# Side-chain swaps in a minibinder against a cupin protein

The target is a cupin domain-containing protein from Alphaproteobacteria.

Target sequence: MTMADEGGGSSTTVLLKATSSWNDLKYTSYPAGQPELTTVRMTIPANSKLNWHKHLMPNTAYIVSGELTIEERDTGRKATYHAGQSLAESVDNVHRGATGKEPVVVIVTYAGVQGQPLSVPVHD

Starting minibinder: QRRRETPDEYARKNFTPEQAAEIRRFMREGRELRRRGGSEEEALILFAAQLDDYILRTEGIPGDQYFDILDLFEYYIR

Folding the sequences together gives this model.
């Protein structure tokens, strides 16, 4: 007995290929030290603004559900991403995420260094 | 002006007793680092790294609470 499988191929779609972050800051190099990849699934409630923070390593985000707006503190620039989109986040640059009427689920992958924190808070 | 809520106070309201206990431990270790002559930045890095490791070992916490606790610790360790 065989399943009705008439073939079909695999496909590959590039979601993100970047040498600069969404806000046009060039990546320079991966940080030195023992590489440690970390992928997290982050949930953010509706009607939320995360606190200002920065990252010390390149990282990417993929929006699983909802709508995420990223804001750069120094310029006030914003970009909004929807489910199915990916973004390149900035290194050593203060930003925050915010949600509207719907909660957000996002997968973030950090190309970090063992012992280095994923996020560093920044306050005024 | 009201003083800023501490990470321990925040955790007691928003986290399980187990989670709050771990946050309290991280706070103590940060203070100890400062007492031994470590900088505010070094203490912040230690706390953030411990929090990251803890989240990976549990069901995690919502993203807003994660960034809230980090922000509160920064004020706490000054």
């Amino acid at each position: 007995m065989t399943m009705a499988d008439e073939g079909g191929g695999s496909s590959t779609t590039v979601l993100l290929k970047a040498t600069s972050s969404w806000n046009d800051l060039k990546y320079t190099s991966y940080p030195a030290g023992q590489p440690e990849l970390t992928t997290v699934r982050m949930t953010i409630p509706a009607n939320s603004k995360l606190n200002w923070h920065k990252h010390l390593m390149p990282n990417t985000a993929y929006i699983v559900s909802g709508e995420l707006t990223i804001e750069e503190r120094d310029t006030g620039r914003k970009a909004t991403y929807h489910a199915g989109q990916s973004l390149a986040e900035s290194v050593d640059n203060v930003h925050r995420g915010a949600t509207g009427k719907e909660p957000v689920v996002v997968i973030v992958t950090y190309a970090g260094v063992q012992g280095q924190p994923l996020s560093v808070p920044v306050h005024d | 002006q009201r003083r800023r809520e501490t990470p321990d106070e925040y955790a007691r309201k928003n986290f399980t007793p187990e989670q709050a206990a771990e946050i309290r431990r991280f706070m103590r270790e940060g203070r100890e680092l400062r007492r031994r002559g470590g900088s505010e930045e070094e203490a912040l890095i230690l706390f953030a790294a411990q929090l990251d490791d803890y989240i990976l070992r549990t069901e995690g916490i919502p993203g807003d609470q994660y960034f809230d606790i980090l922000d509160l610790f920064e004020y706490y360790i000054r």

All structures and binding outcomes here are computed predictions, and none has been checked by experiment.

## Round 1: D52M

Binder D52, in helix 3, rests against target L118 and hydrogen-bonds to its backbone. With methionine in its place, computed binding goes down sharply.

The model finds no reliable way to dock this variant. Methionine cannot reproduce the carboxylate's hydrogen bond, which may anchor the helix. The starting design remains the parent, on which the next swap is made.

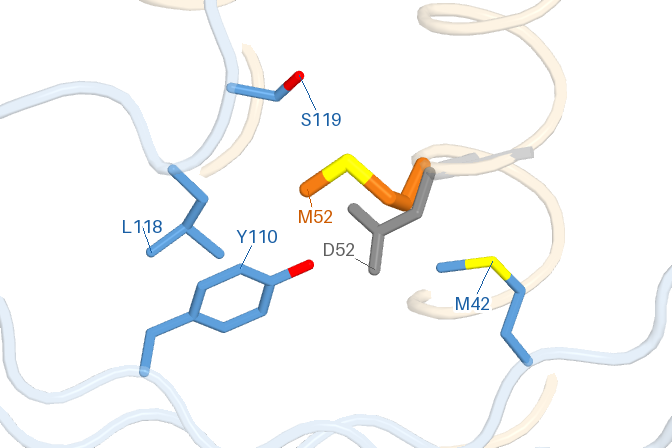
D52M near target M42, L118 and S119, with the old binder overlaid on the new pose, the old side chain gray, the new one orange and target residues blue. These views use one predicted model apiece and draw its polar contacts as dashes; only those that persist from model to model count as bonds in the text.

## Round 2: P62R

Binder P62 sits in the loop before helix 4 and only grazes target T43. Swapping it for arginine is expected to enhance affinity.

R62 lies against target P45, and farther away binder E74 gains a contact with target V122. The long arginine side chain probably reaches surface that the compact proline ring cannot. The P62R design becomes the parent.

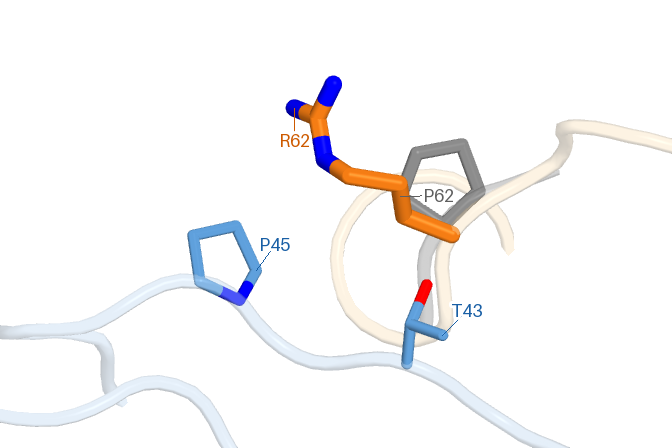
P62R beside target T43 and P45.

## Round 3: A49F

Phenylalanine replaces binder A49, a helix 3 residue that skims target G115 and P117. The variant ranks worse than the parent.

F49 settles against target G115, but binder E74 loses both its contact with target V122 and its hydrogen bond to the backbone of target H123. The bulky ring may nudge the binder out of position, so that a local gain costs contacts elsewhere. A49 stays.

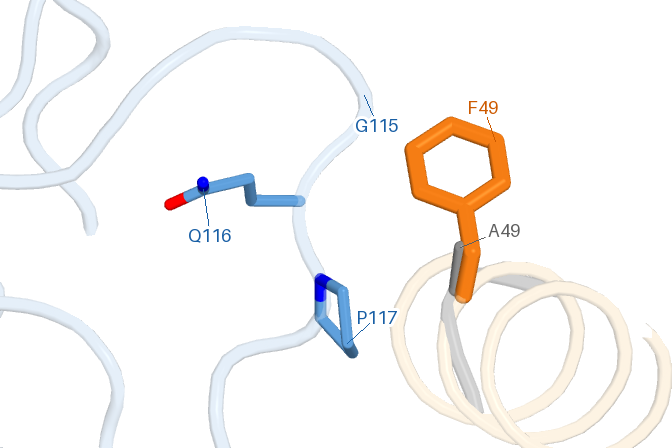
A49F next to target G115, Q116 and P117.

## Round 4: F67T and D71N

Both swaps fall in helix 4, where binder F67 nestles among target M42, L50, H53 and S119, and binder D71 touches target N51. The predicted effect is strongly negative.

No dependable pose emerges, and the pair is dropped. Threonine is much too small to fill the space of a phenyl ring, making it a likelier cause than the conservative D71N, although this round does not separate them.

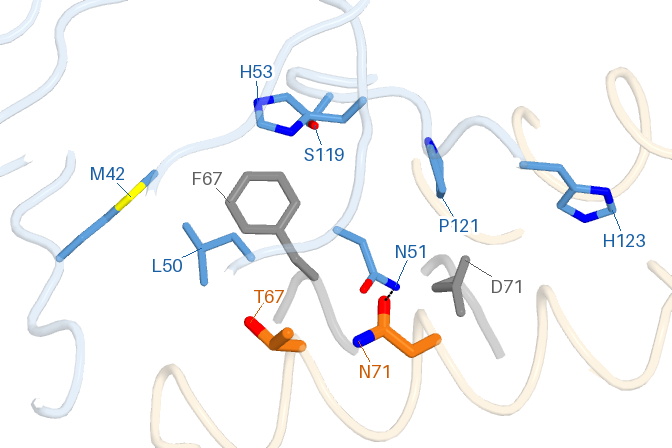
F67T and D71N with target M42, L50, N51, H53 and S119.

## Round 5: D71Q and R78Y

Binder D71, against target N51, becomes glutamine. The binder's last residue, R78, which touches and hydrogen-bonds to target H123, becomes tyrosine. The result is expected to be a weaker binder.

Q71 still meets target N51 and adds a hydrogen bond to the backbone of target V122. Other new bonds join the binder's F67 backbone to target N51 and binder Y75 to target D124. Y78, however, holds no lasting contact, a loss that may outweigh these gains. The parent stands.

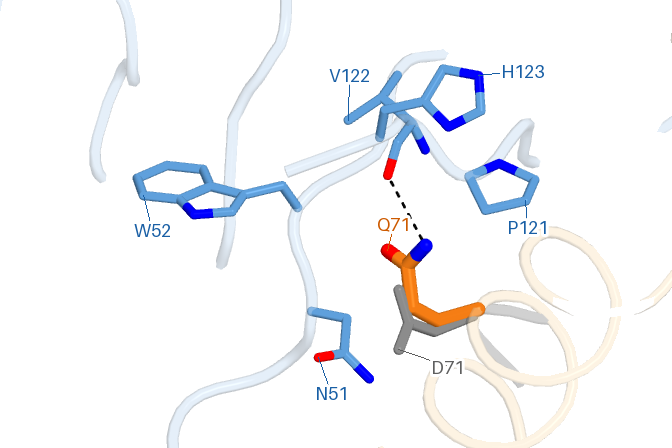
D71Q among target N51, W52, V122 and H123.

## Round 6: D64Y and L70S

These helix 4 residues each lean on a target proline, binder D64 on P45 and binder L70 on P121. With tyrosine and serine in their places, the design ranks far worse and is set aside.

Its placement on the target is too uncertain to read contacts from. Tyrosine may crowd the start of the helix, serine may give up useful nonpolar packing, or both.

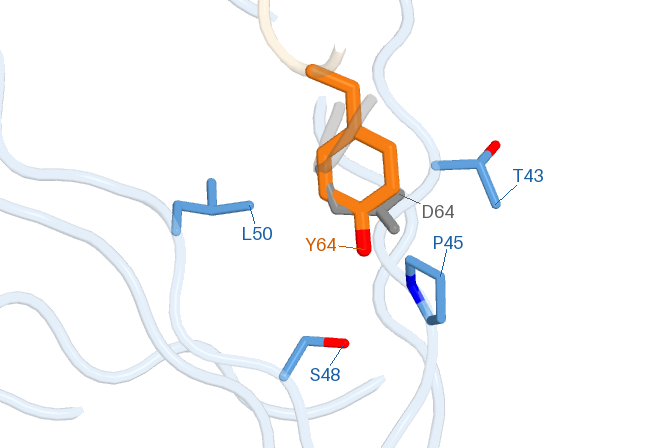
D64Y near target T43, P45, S48 and L50.

## Round 7: Y66R and E74R

Arginine replaces both binder Y66, which touches target S119, and binder E74, which lies along target P121, V122 and H123 and hydrogen-bonds to that histidine's side chain and backbone. The swaps are expected to reduce affinity greatly.

The model cannot settle on a complex. Losing an aromatic ring and reversing the charge of a well-connected residue are both plausible causes. Neither swap is kept.

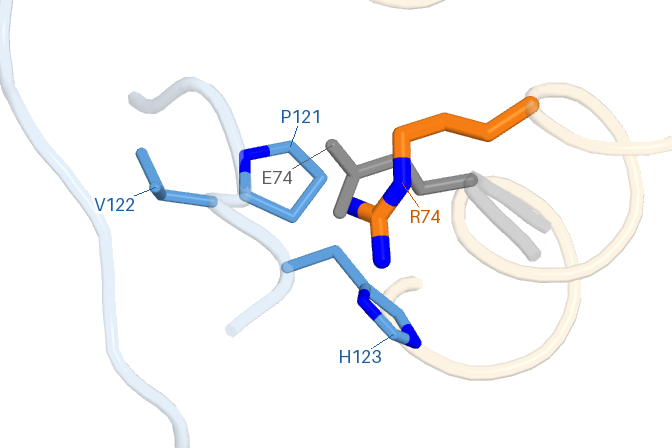
E74R alongside target P121, V122 and H123.

## Round 8: Y75L and R78Q

Binder Y75 and R78 both contact target H123, with R78 also hydrogen-bonding to it. When they become leucine and glutamine, computed binding goes down.

L75 still touches the histidine, but Q78 finds no stable partner. Binder E74 also loses target V122 and its bond to the H123 backbone, while the backbone of binder D71 gains a bond to H123. The hold on this end of the target seems looser overall, and the parent is retained.

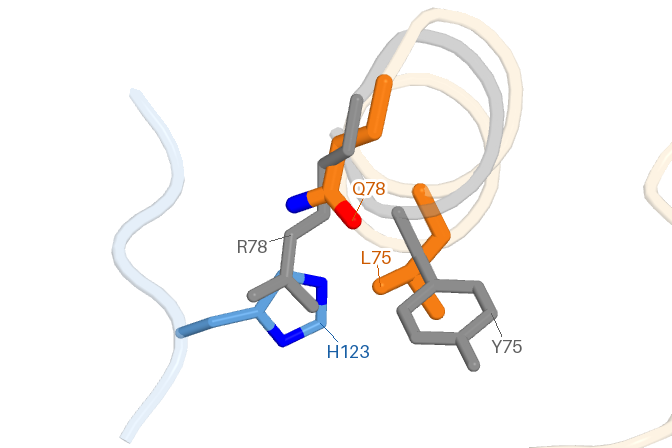
Y75L and R78Q around target H123.

## Round 9: E74D and R78Q

Binder E74, which spans target P121 to H123, is shortened to aspartate, and binder R78, another partner of H123, again becomes glutamine. This combination is expected to be a stronger binder.

D74 keeps target P121 and H123, including the side-chain hydrogen bond, but gives up V122 and the backbone bond. This time Q78 hydrogen-bonds to H123. The shorter acid may let both residues fit around the histidine, though neither swap can take sole credit. Both join P62R in the new parent.

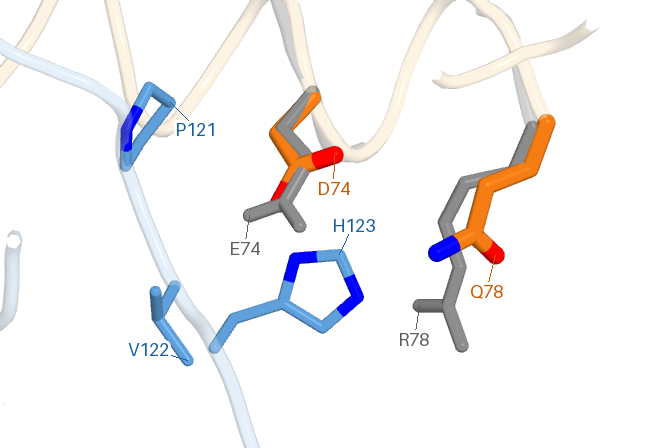
E74D and R78Q with target P121, V122 and H123.

## Round 10: D71M and Y75N

Methionine replaces binder D71, next to target N51, and asparagine replaces binder Y75, next to target H123. Computed binding is essentially unchanged.

M71 maintains the N51 contact, N75 trades packing for a hydrogen bond to H123, and binder D74 gains a bond to that histidine's backbone. Both positions appear tolerant, unless opposite effects cancel. The parent stays as it is.

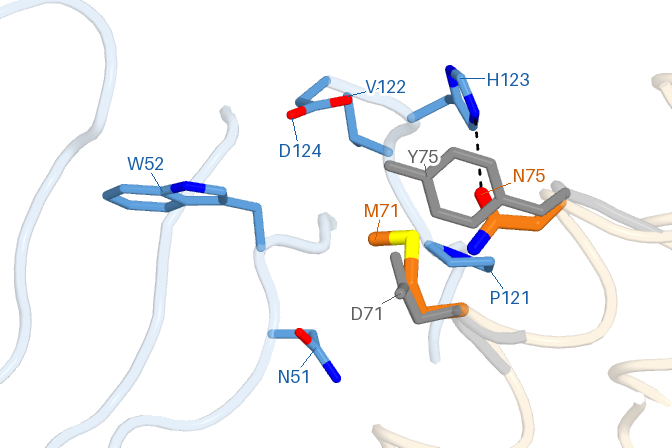
D71M and Y75N near target N51, H123 and D124.

## Round 11: F67Y and D68P

Binder F67, seated among target M42, L50, H53 and S119, gains a hydroxyl. Binder D68 becomes proline; like the F67 backbone, it hydrogen-bonds to target N51 in the parent. The variant ranks far worse.

Y67 occupies much the same site and bonds to target S119, and binder D71 and Y75 gain bonds to target H123. Both bonds to N51 disappear, however, and P68 hardly reaches it. Proline may distort helix 4, and the hydroxyl may be costly to bury. The pair is discarded.

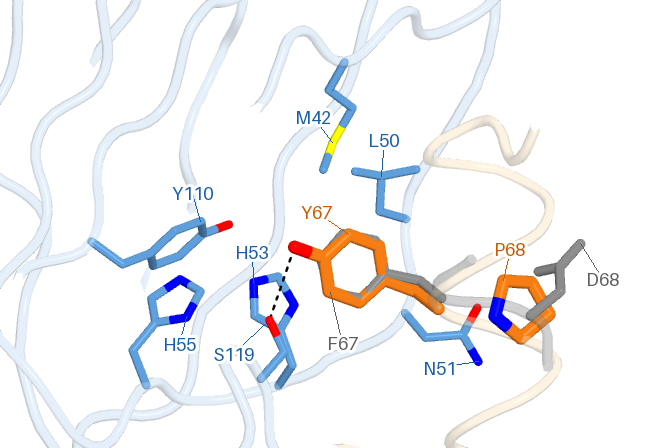
F67Y and D68P among target M42, L50, N51, H53 and S119.

## Round 12: D64P and D68L

Binder D64, resting on target P45, becomes proline, and binder D68, bonded to target N51, becomes leucine. The predicted effect is large and negative, so the parent is kept.

P64 spreads over target I44, P45 and L50, but L68 only brushes N51. Target H123 loses its bond with binder Q78 and gains one with binder D71. As in round 11, a nonpolar residue at 68 cannot bond to N51, which suggests a shared cause, though each round includes a second swap.

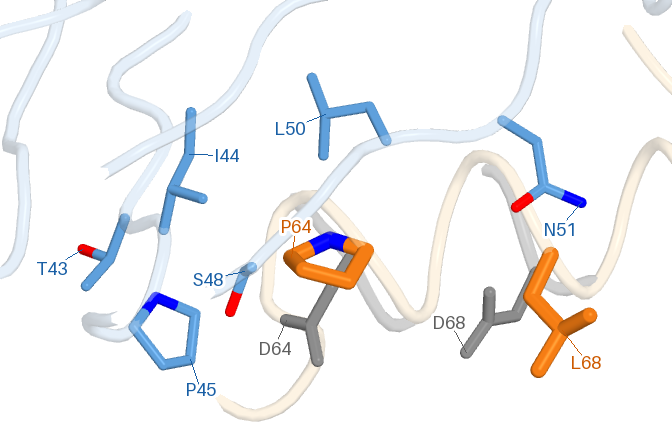
D64P and D68L beside target I44, P45, L50 and N51.

## Round 13: D64L and D74Y

Leucine replaces binder D64, on target P45, while tyrosine replaces binder D74, which touches target P121 and bonds to H123. Computed binding falls steeply.

L64 keeps P45, but Y74 merely rests on H123. Binder L44 loses target P121, binder R62 loses target P45, and binder Q78 loses its bond to H123, which binder D71 now engages. Such scattered losses suggest that added bulk shifts the whole binder. Neither swap carries forward.

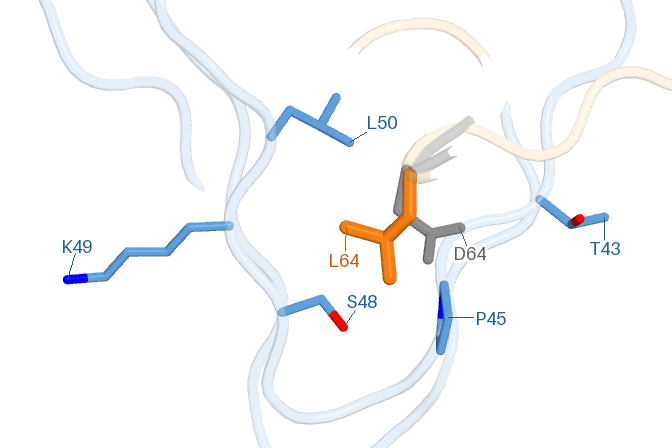
D64L near target T43, P45 and L50.

## Round 14: F67S and Q78Y

Serine replaces binder F67, the ring against target M42, L50, H53 and S119, and tyrosine replaces binder Q78, a hydrogen-bond partner of target H123. This is expected to be a much weaker binder.

As in round 4, a small polar residue at 67 comes with no trustworthy pose. That points to the missing ring, although Y78 may contribute. The parent is unchanged.

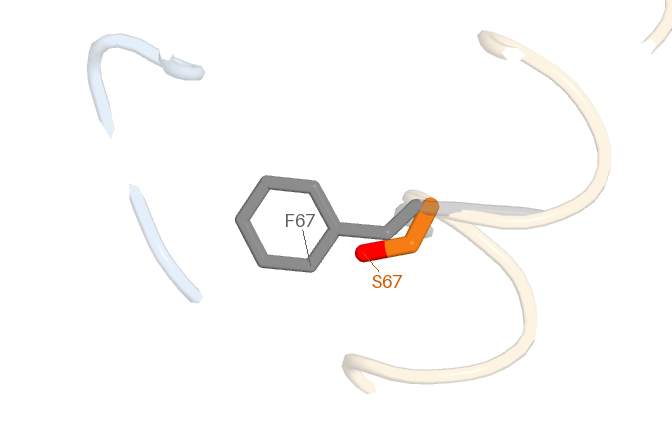
F67S with the old binder overlaid on the new pose and no target residue near enough to draw.

## Round 15: D52N

Binder D52, which touches target L118 and bonds to its backbone, becomes asparagine, similar in shape but uncharged. The swap is expected to reduce affinity sharply.

N52 still touches L118, but the hydrogen bond is gone. New contacts from binder L70 to target S119 and from binder D71 to target H123 do not compensate. Together with D52M, this suggests that the site needs the carboxylate itself, a strong acceptor for a backbone NH. D52 stays.

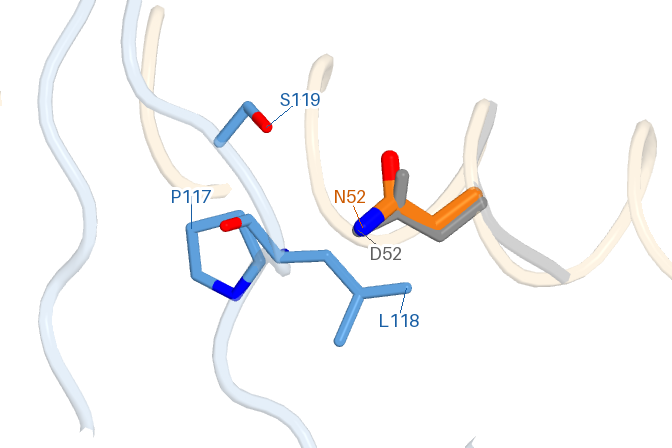
D52N against target P117, L118 and S119.

## Round 16: D52F and G63I

Binder D52, the partner of target L118, becomes phenylalanine. Binder G63, which opens helix 4 and forms a backbone-to-backbone hydrogen bond with target T43, becomes isoleucine. The design ranks far worse and is dropped.

No convincing complex is predicted. Losing D52 could be enough, given rounds 1 and 15, but a branched side chain at 63 might also hold the two backbones apart.

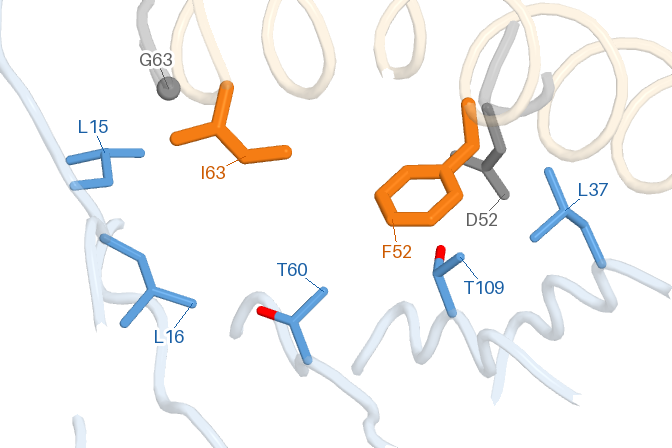
D52F and G63I with the old binder overlaid on the new pose, near target L15, L16, L37, T60 and T109.

## Round 17: Y66H and Q78R

Histidine replaces binder Y66, which leans on target S119, and binder Q78, bonded to target H123, reverts to arginine. The predicted effect is negative.

H66 makes no consistent contact, whereas R78 both touches and bonds to H123. The smaller ring's lost packing is the more visible explanation, but the reversion also undoes part of round 9. The parent remains in place.

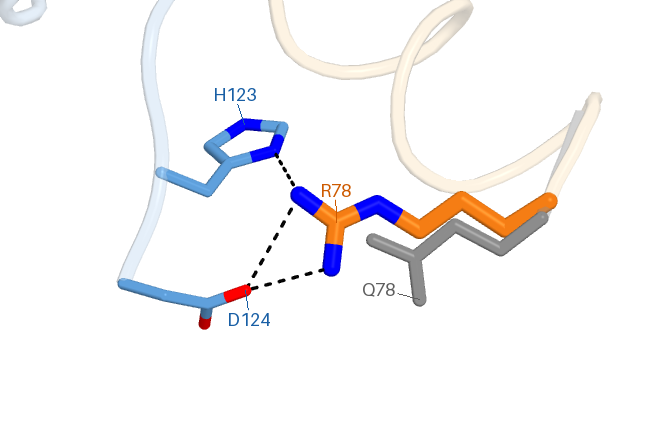
Q78R beside target H123 and D124.

## Round 18: I45Y and D71S

Binder I45, in helix 3, touches only target P117 and becomes tyrosine. Binder D71, against target N51, becomes serine. Computed binding goes up.

Y45 covers target L56, P117 and V120, S71 preserves the N51 contact, and binder Q78 now also packs against target H123. The ring's wider reach over a nonpolar patch is a plausible reason, though neither swap is tested alone. Both enter the parent.

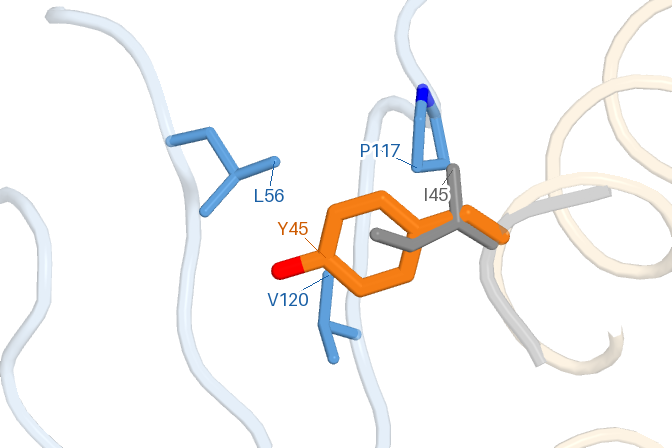
I45Y with target L56, P117 and V120.

## Round 19: D52V and G63V

Valine replaces both binder D52, bonded to the backbone of target L118, and binder G63, bonded to the backbone of target T43. The predicted effect is severely negative.

The binder cannot be placed with any certainty. Valine's side chain offers no acceptor at 52, in line with the earlier losses there, so any separate cost at 63 remains unknown. The parent is retained.

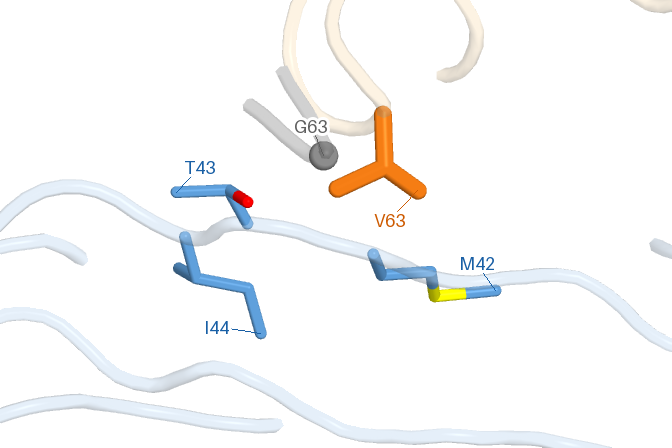
G63V next to target M42, T43 and I44.

## The design with I45Y, P62R, D71S, E74D and R78Q

The best design comes from round 18 and is expected to be a far stronger binder than the starting one, with a confidently predicted interface.

Final sequence: QRRRETPDEYARKNFTPEQAAEIRRFMREGRELRRRGGSEEEALYLFAAQLDDYILRTEGIRGDQYFDILSLFDYYIQ

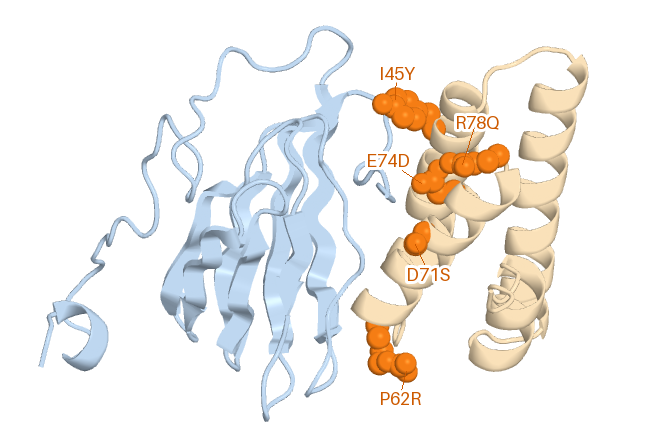
The final complex, with the target pale blue, the binder pale orange and side chains that differ from the start as orange spheres.

## What this target wants from a binder

On helix 3, the predictions most clearly favor aspartate at binder position 52, bonded to the backbone of target L118; even asparagine is a poor substitute. They also favor alanine over a bulky ring at 49 and, less certainly, tyrosine at 45 across target L56, P117 and V120. In the following loop, arginine at 62 is preferred to proline and reaches target P45.

On helix 4, the evidence comes from paired swaps and is more tentative. The favored designs have phenylalanine at 67 among target M42, L50 and H53, glycine at 63 against the T43 backbone, and aspartates at 64 and 68 facing target P45 and N51. Binder Y66 and L70 supply packing against target S119 and P121, while the polar pair D74 and Q78 hydrogen-bonds to target H123. Binder positions 71 and 75 appear more forgiving.

The predictions argue against removing the carboxylate at 52, shrinking the ring at 67, placing nonpolar residues at 68, or putting large side chains at 74. Extra contacts alone are a poor guide, since several variants gain hydrogen bonds and still rank worse.